The target is a bacterial SnoaL-like domain-containing protein. The site considered here spans a tryptophan-bearing helix, neighbouring strands and several loops.

Target sequence: MNTLEIANKLVALCKEGKFDEARVLYAPEAVSVEAGGPPGQSREAVGLAAIQAKGEWWTANHEVHSWQVAGPWPHDDRFIVGFKFDVTMKPTKQRFTMEEMALYTVKDGKIVREEFFYSMGQ

Starting nanobody (VHH): EVQLVESGGGLVQPGRSLTLSCAASGSTSGLYVTGWYRQAPGKQRELVAAILRDNPNYADSVKGRFTISRDNAKNSIYLQMNSLRPEDTALYYCARISVHFSFKTYWGQGTQVTVSS

Here is the predicted structure of the unmutated complex.
Amino acid sequence: MNTLEIANKLVALCKEGKFDEARVLYAPEAVSVEAGGPPGQSREAVGLAAIQAKGEWWTANHEVHSWQVAGPWPHDDRFIVGFKFDVTMKPTKQRFTMEEMALYTVKDGKIVREEFFYSMGQ
Amino acid sequence: EVQLVESGGGLVQPGRSLTLSCAASGSTSGLYVTGWYRQAPGKQRELVAAILRDNPNYADSVKGRFTISRDNAKNSIYLQMNSLRPEDTALYYCARISVHFSFKTYWGQGTQVTVSS
């Protein structure tokens, strides 16, 4: 699959709420990078197992009320997707809208890198 | 490293008020929920109130009695506790919790609130 075919499959799965299934498009060595984090904690999750664990934690600790997926915006070996979630964070009971952009890098027909971009609140 | 320091606890009679303060030091990046938790002897730690930006929420047991607020210039949050009851007796913790995934939760040392005659 080329970059656009991967991007279209990712968007289609995410629109259906199948975020875990979208990881079939990932290489085993894929890296996930968050926009920020606390001092002394890595912003990278290295390898598909670490990415899956991060997703499982997120799903266990959030109630998703609705979501929107925008894109893809492809260019060469990369593409961008926009995500907007209406969620309640269970440990805090805080409800908010999470809006982020994700940059995906494709190599050898697989996603090898995802980078998230979102507002870093103060 | 983020450090959280609580103050304002004490012994008060039922029906009285207290204000708890939590001062944060150190730098962080990321979007955080900041809030108050409490733990009574023999019970699990429970959420009391939390605030994200200017959006507060409260446990059902304290709604209408407690008010959370924040002062960004002082990097502090506050818990105004009115109409205190004996069941509000607990060790009160300030916490800062990342929104985006399982980043480390920062906890204060706790400040004791005791409500008794």

Numbering runs sequentially along each chain rather than by an antibody scheme, and residues belong to the binder unless labelled as the target's. Initially, CDR2 and nearby framework residues lay against target P91 to F96, while CDR3 reached target E34, W57 and Y118. All structures and binding outcomes were computer predictions, not measurements. Each variant was made from the best design so far, the incumbent, and compared with it. Mutations were carried forward only where stated.

## Variant 1: F103→G

In CDR3, F103 rested on target G36, G37 and P38. For the F103→G variant, the predicted strength of binding persisted. Glycine only grazed target W57, but F101 picked up target P38, perhaps compensating for the missing ring.

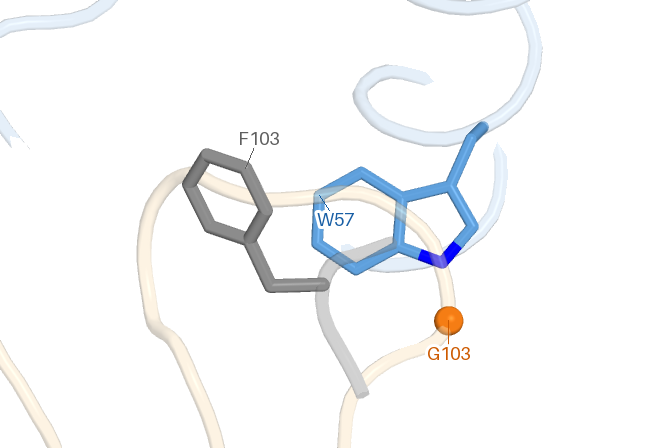
F103→G near target W57, with the old binder laid onto the new pose (old side chain gray, new orange, target residues blue). The close-ups each come from a single predicted structure, whose polar contacts are dashed; the text follows the consensus of the predictions, so the two can differ.

## Variant 2: F101→L

F101 in CDR3 touched target E34, K54 and W57. As a result of F101→L, predicted affinity decreased. The variant could not be placed reliably, so a need for the larger aromatic surface was only a guess.

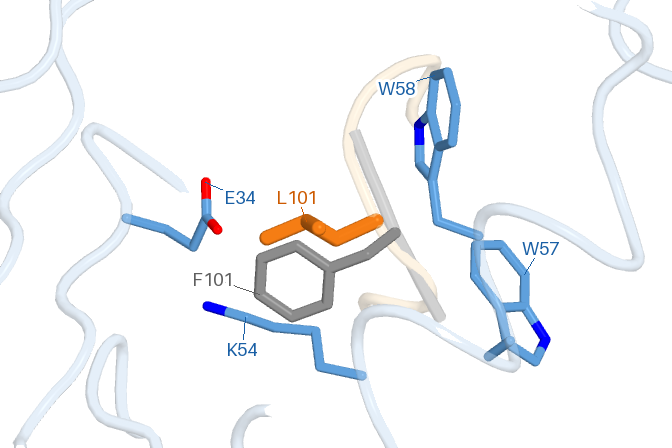
F101→L with target E34, K54, W57 and W58.

## Variant 3: Y106→N

Y106 in CDR3 lay against target P38. In summary, Y106→N was predicted to be neutral. Asparagine made no lasting contact, suggesting that the ring's contact with proline had contributed little.

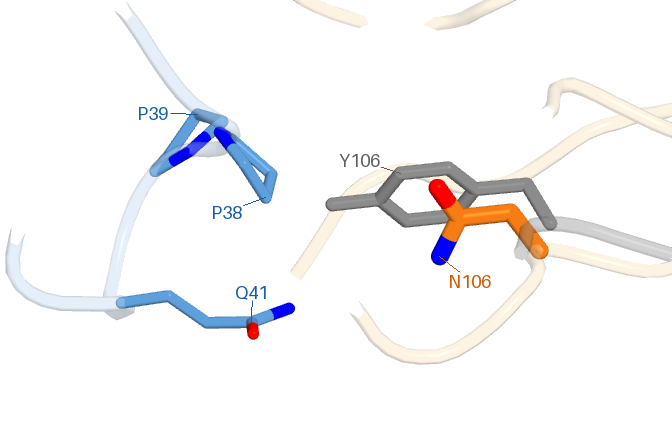
Y106→N with target P38, P39 and Q41.

## Variant 4: H100→R, S102→F, F103→G

Within CDR3, H100 touched target M98 and Y118, S102 met target W57, and F103 covered target G36 to P38. With these three mutations, predicted binding got far better, and the variant became the incumbent.

R100 kept target Y118 and formed salt bridges with target E34 and E100. F102 settled against target E34, R43, E44 and A45, while G103 brushed target P38. Arginine's long, positive side chain plausibly suited the paired glutamates, with phenylalanine adding buried surface and glycine letting the loop adjust. Their separate contributions remained unknown.

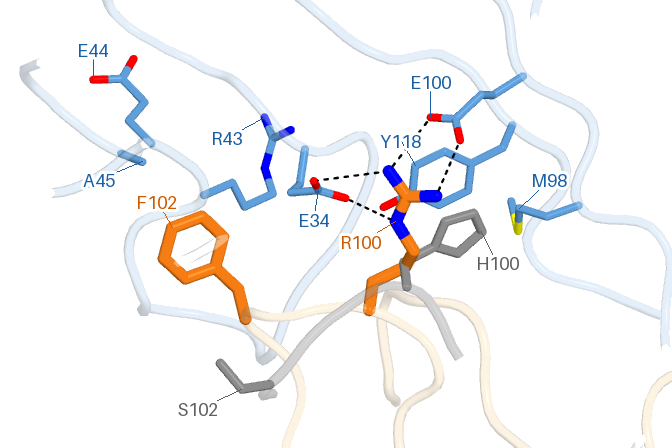
H100→R and S102→F with target E34, R43, E100 and Y118.

## Variant 5: G30→A, R100→G, F102→S

G30 in CDR1 skimmed target G36, G37 and M120. R100 held the salt bridges, and F102 met target E34 and R43 to A45. For this variant, the predicted strength of binding shrank greatly. No dependable pose emerged. Removing two large contacting side chains was a likely cause, though G30→A may have contributed.

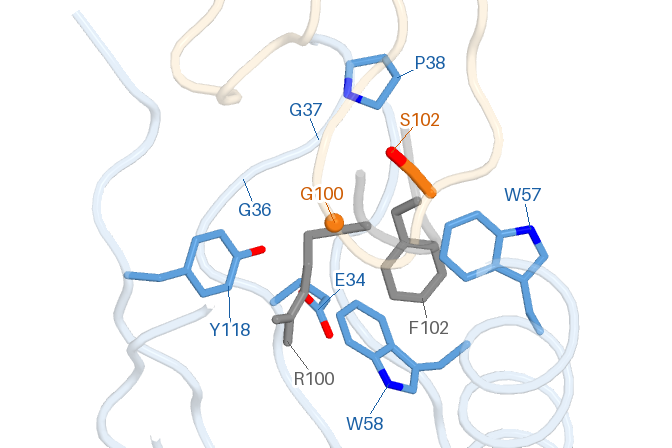
F102→S and R100→G near target E34, W57 and Y118, with the variant laid onto the earlier design's pose.

## Variant 6: A50→S

A50 in CDR2 scarcely reached target Q94. As a result of A50→S, predicted affinity increased, and the mutation was carried forward. S50 hydrogen-bonded to the backbone of target T92 and to target Q94, the latter partly through backbone. One added hydroxyl apparently satisfied nearby polar groups while demanding little extra room.

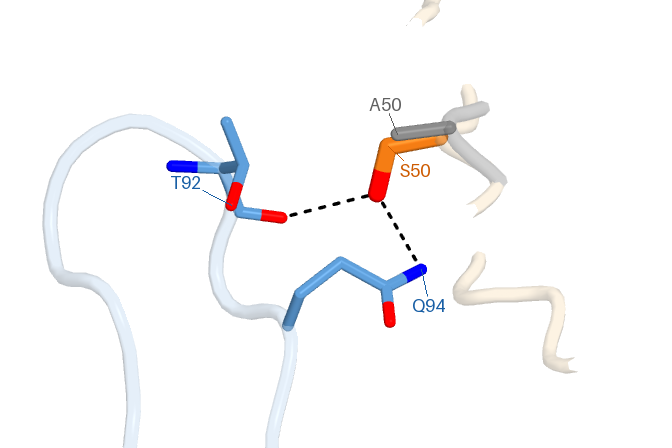
A50→S with target T92 and Q94.

## Variant 7: L52→I, R100→K, F101→M

L52 in CDR2 touched target Q94 and F96, R100 bridged the target glutamates, and F101 met target K54 and W57. The prediction for this trio was a large setback. I52 kept its partners and K100 the salt bridges, but M101 shifted to target E34 and R43, and S50 lost hydrogen bonds. Even conservative mutations seemed able to disturb the fit together.

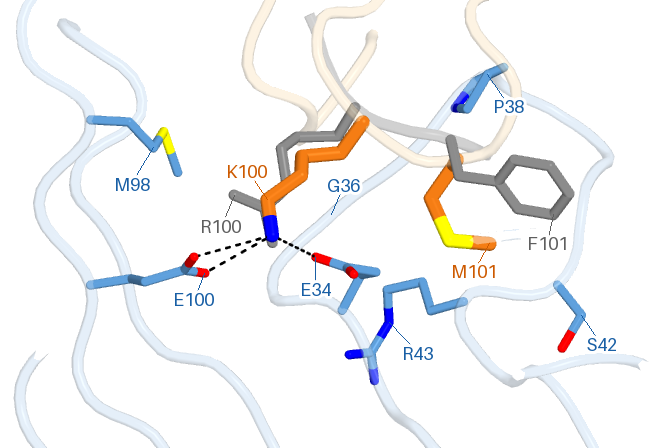
R100→K and F101→M with target E34, R43, M98 and E100.

## Variant 8: L52→W, F101→L, G103→N

L52 lay on target Q94 and F96, F101 on target K54 and W57, and G103 just reached target P38. Here, modelled binding got far worse. W52 retained its partners, while L101 moved to target E34, G37 and P38, and N103 met target W57. S29, N57 and V99 lost hydrogen bonds. F101→L, unfavourable alone earlier, probably shared the blame.

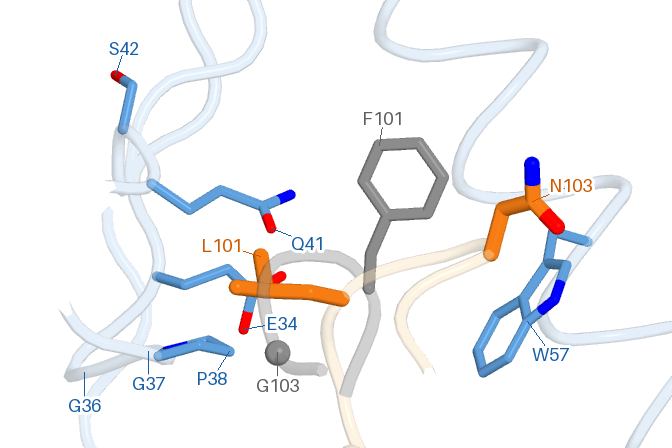
F101→L and G103→N with target E34, G37, P38 and W57.

## Variant 9: S29→K

S29 in CDR1 shared a backbone-to-backbone hydrogen bond with target G37. For the S29→K variant, the computed strength of binding shrank. Lysine found no stable partner, and N57 and V99 also lost hydrogen bonds. A long side chain may have kept the backbones from approaching closely.

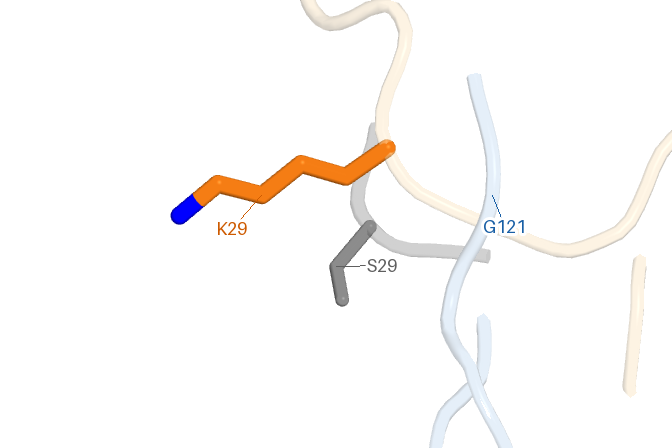
S29→K near target G121, with the old binder laid onto the new pose.

## Variant 10: N55→S

N55 in CDR2 made a backbone hydrogen bond to target Q94. After N55→S, predicted affinity held. Serine kept the bond, as one might expect of a contact made through the main chain.

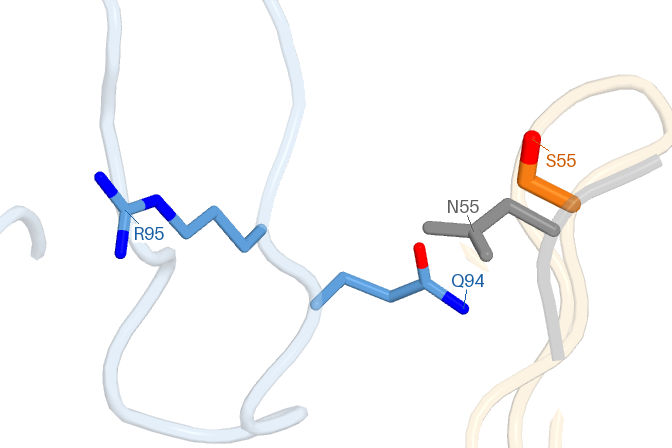
N55→S with target Q94 and R95.

## Variant 11: L52→D, V99→I

L52 touched target Q94 and F96, while V99 in CDR3 touched target F96 and made a backbone hydrogen bond to target H62. In summary, the pair was a large predicted setback. I99 preserved valine's contacts, but D52 lost target F96. A carboxylate is a poor partner for a nonpolar ring, making aspartate the likelier culprit, though neither mutation was tested alone.

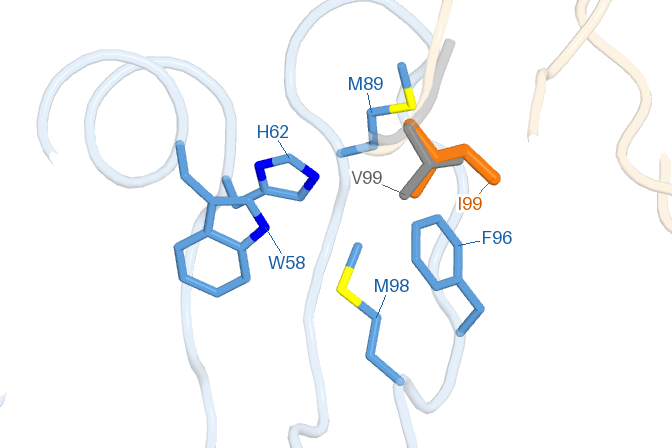
V99→I with target W58, H62, M89, F96 and M98.

## Variant 12: T34→M

T34 in CDR1 had no consistent target contact. When it came to T34→M, predicted binding stayed about where it was. Methionine had none either. Elsewhere, Y32 gained target Q122 while S29, L31 and N57 lost contacts, changes that may have cancelled.

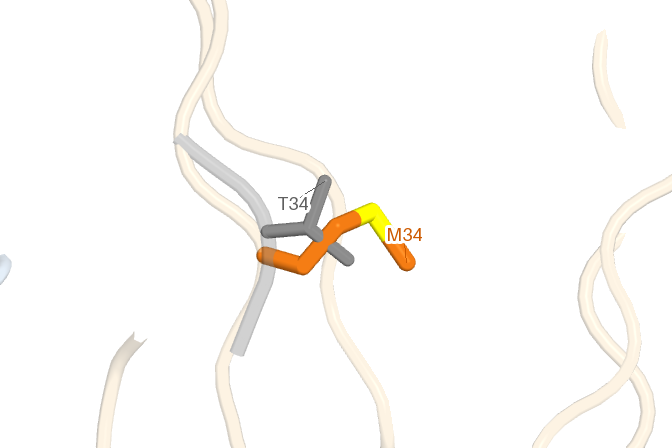
T34→M, with no target residue close enough to draw.

## Variant 13: P56→S, N57→Y

In CDR2, P56 grazed target Q94, while N57 touched target K93 and hydrogen-bonded to the backbone of target T92. For this variant, the expected strength of binding shrank. S56 remained peripheral, and Y57 kept target K93 without the hydrogen bond. Losing that bond or proline's rigidity could have been responsible.

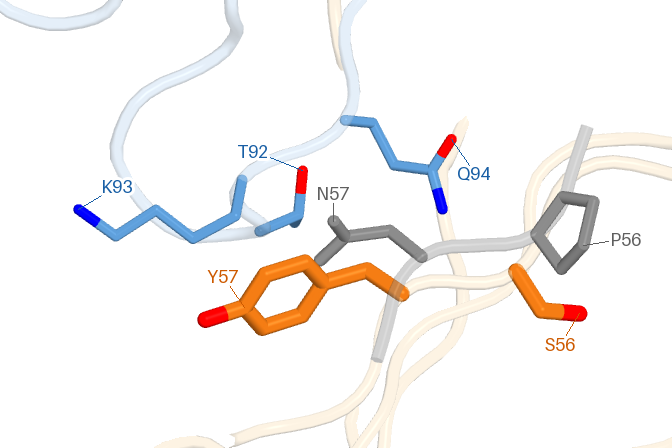
N57→Y and P56→S with target T92, K93 and Q94.

## Variant 14: T28→N, I51→T

T28 in CDR1 lightly touched target P39, as I51 in CDR2 did target Q94. As a result of these mutations, predicted affinity decreased. N28 had no regular partner, T51 stayed marginal, and N57 lost its bond to target T92. The mutated residues' own contacts did not explain the decline.

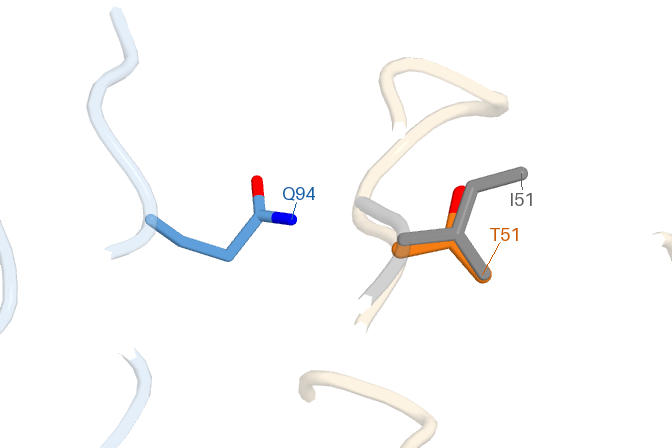
I51→T with target Q94.

## Variant 15: R100→K

R100 lay against target E34 and Y118 and formed salt bridges with target E34 and E100. The prediction for R100→K was a large setback. Lysine retained both bridges and touched target W58, M98 and Y118, so positive charge alone appeared insufficient. Arginine's flat guanidinium group may have offered better hydrogen-bond geometry between the carboxylates.

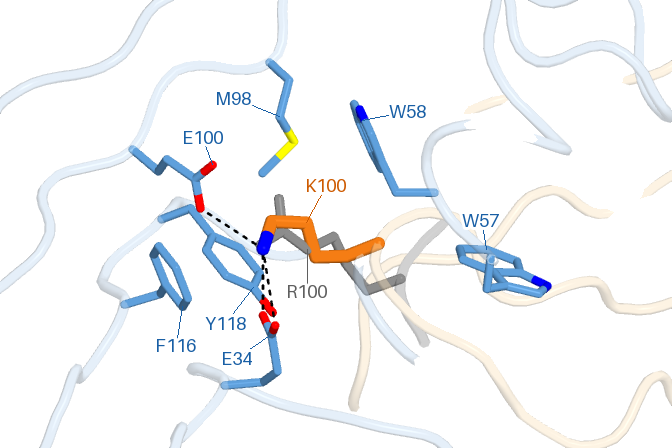
R100→K with target E34, W58, M98, E100 and Y118.

## Variant 16: N57→Y, S98→L

N57 bonded to the backbone of target T92 and touched target K93, while S98 in CDR3 skimmed target W57 and M89. With this pair, predicted binding got better, and both mutations entered the incumbent.

Y57 kept only target K93, and L98 rested on target P38. CDR3 rearranged: R100 gained target W58, while F101 left target K54 and W57 and reached target E34. Because N57→Y had also appeared in an unfavourable pair, leucine's nonpolar packing was an attractive explanation, but an unproven one.

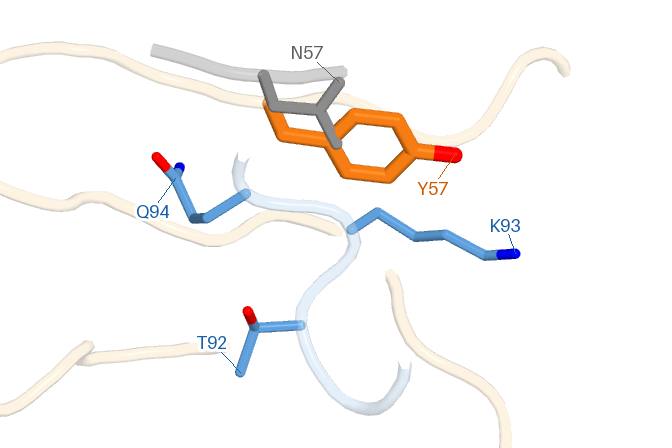
N57→Y with target T92, K93 and Q94.

## Variant 17: R53→Q, Y57→N, L98→D

R53 in CDR2 touched target Q122, Y57 target K93, and L98 target P38. For this variant, the predicted strength of binding shrank. Q53 moved to target G121, N57 and D98 kept their partners, and R100 lost target W58. Placing a charge against nonpolar proline was one possible cost.

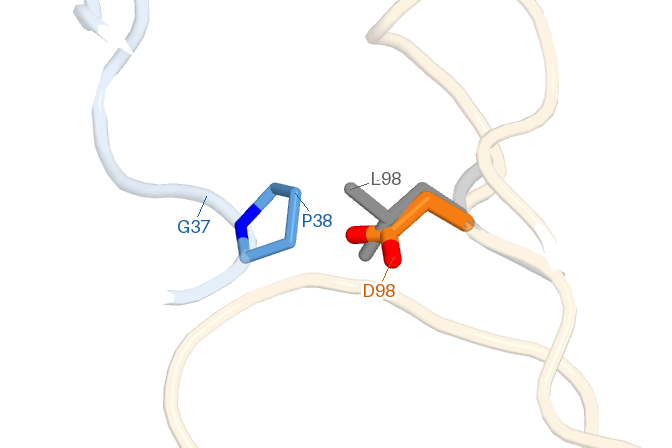
L98→D with target G37 and P38.

## Variant 18: P56→K, I97→N

P56 brushed target Q94, and I97 in CDR3 rested on target T92. After these mutations, computed affinity held. Both replacements kept those contacts, while N55 and V99 gained hydrogen bonds to target R95 and H62, respectively. The two positions seemed tolerant, at least in combination.

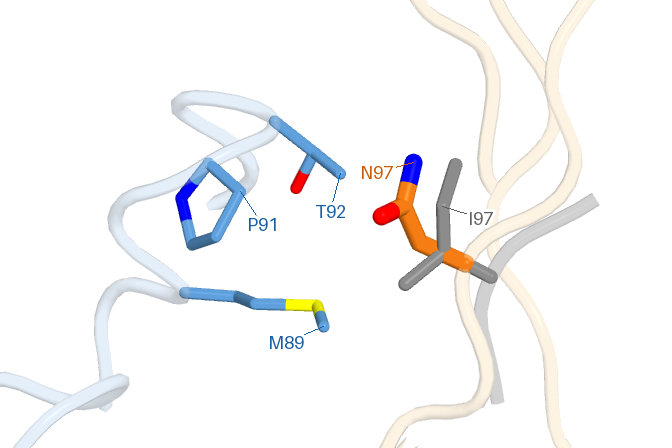
I97→N with target M89, P91 and T92.

## Variant 19: I51→Q, Y57→R, R100→Y

I51 grazed target Q94, Y57 touched target K93, and R100 bridged the target glutamates beside target W58 and Y118. In summary, this trio was a predicted setback. Q51 stayed marginal, R57 met target K93 and Q94, and Y100 touched target M98 and Y118. Losing the salt bridges probably mattered, although arginine beside a target lysine may also have hurt.

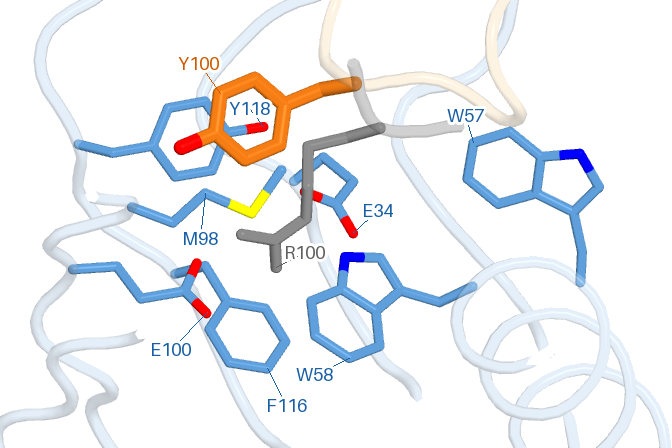
R100→Y with target E34, W58, M98, E100 and Y118.

## The resulting design

The best design overall was variant 16, predicted to bind far better than the start. It carried A50→S, N57→Y, S98→L, H100→R, S102→F and F103→G.

Final sequence: EVQLVESGGGLVQPGRSLTLSCAASGSTSGLYVTGWYRQAPGKQRELVASILRDNPYYADSVKGRFTISRDNAKNSIYLQMNSLRPEDTALYYCARILVRFFGKTYWGQGTQVTVSS

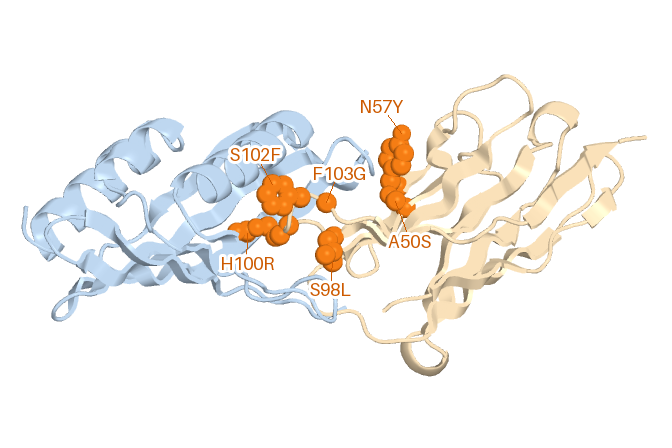
The whole final complex, with the target pale blue, the binder pale orange and side chains that differ from the start as orange spheres.

In CDR3, the predictions most clearly favoured arginine at 100, facing target E34 and E100. Even lysine was a poor substitute. They also favoured nonpolar neighbours: in the final model, L98 met target P38, V99 met target W58 and F96, F101 met target E34, G37, P38 and R43, and F102 had moved onto target A53, K54 and W57. Every variant replacing F101 fared worse, whereas the evidence for L98 and F102 came only from combined mutations.

In CDR2, the predictions favoured a small hydrogen-bonding serine at 50, against target T92 and Q94, and, less certainly, leucine at 52 against target F96. They argued against lysine at 29 and, tentatively, aspartate at 52 or 98. Binder positions 34, 55, 103 and 106 tolerated the single mutations tried.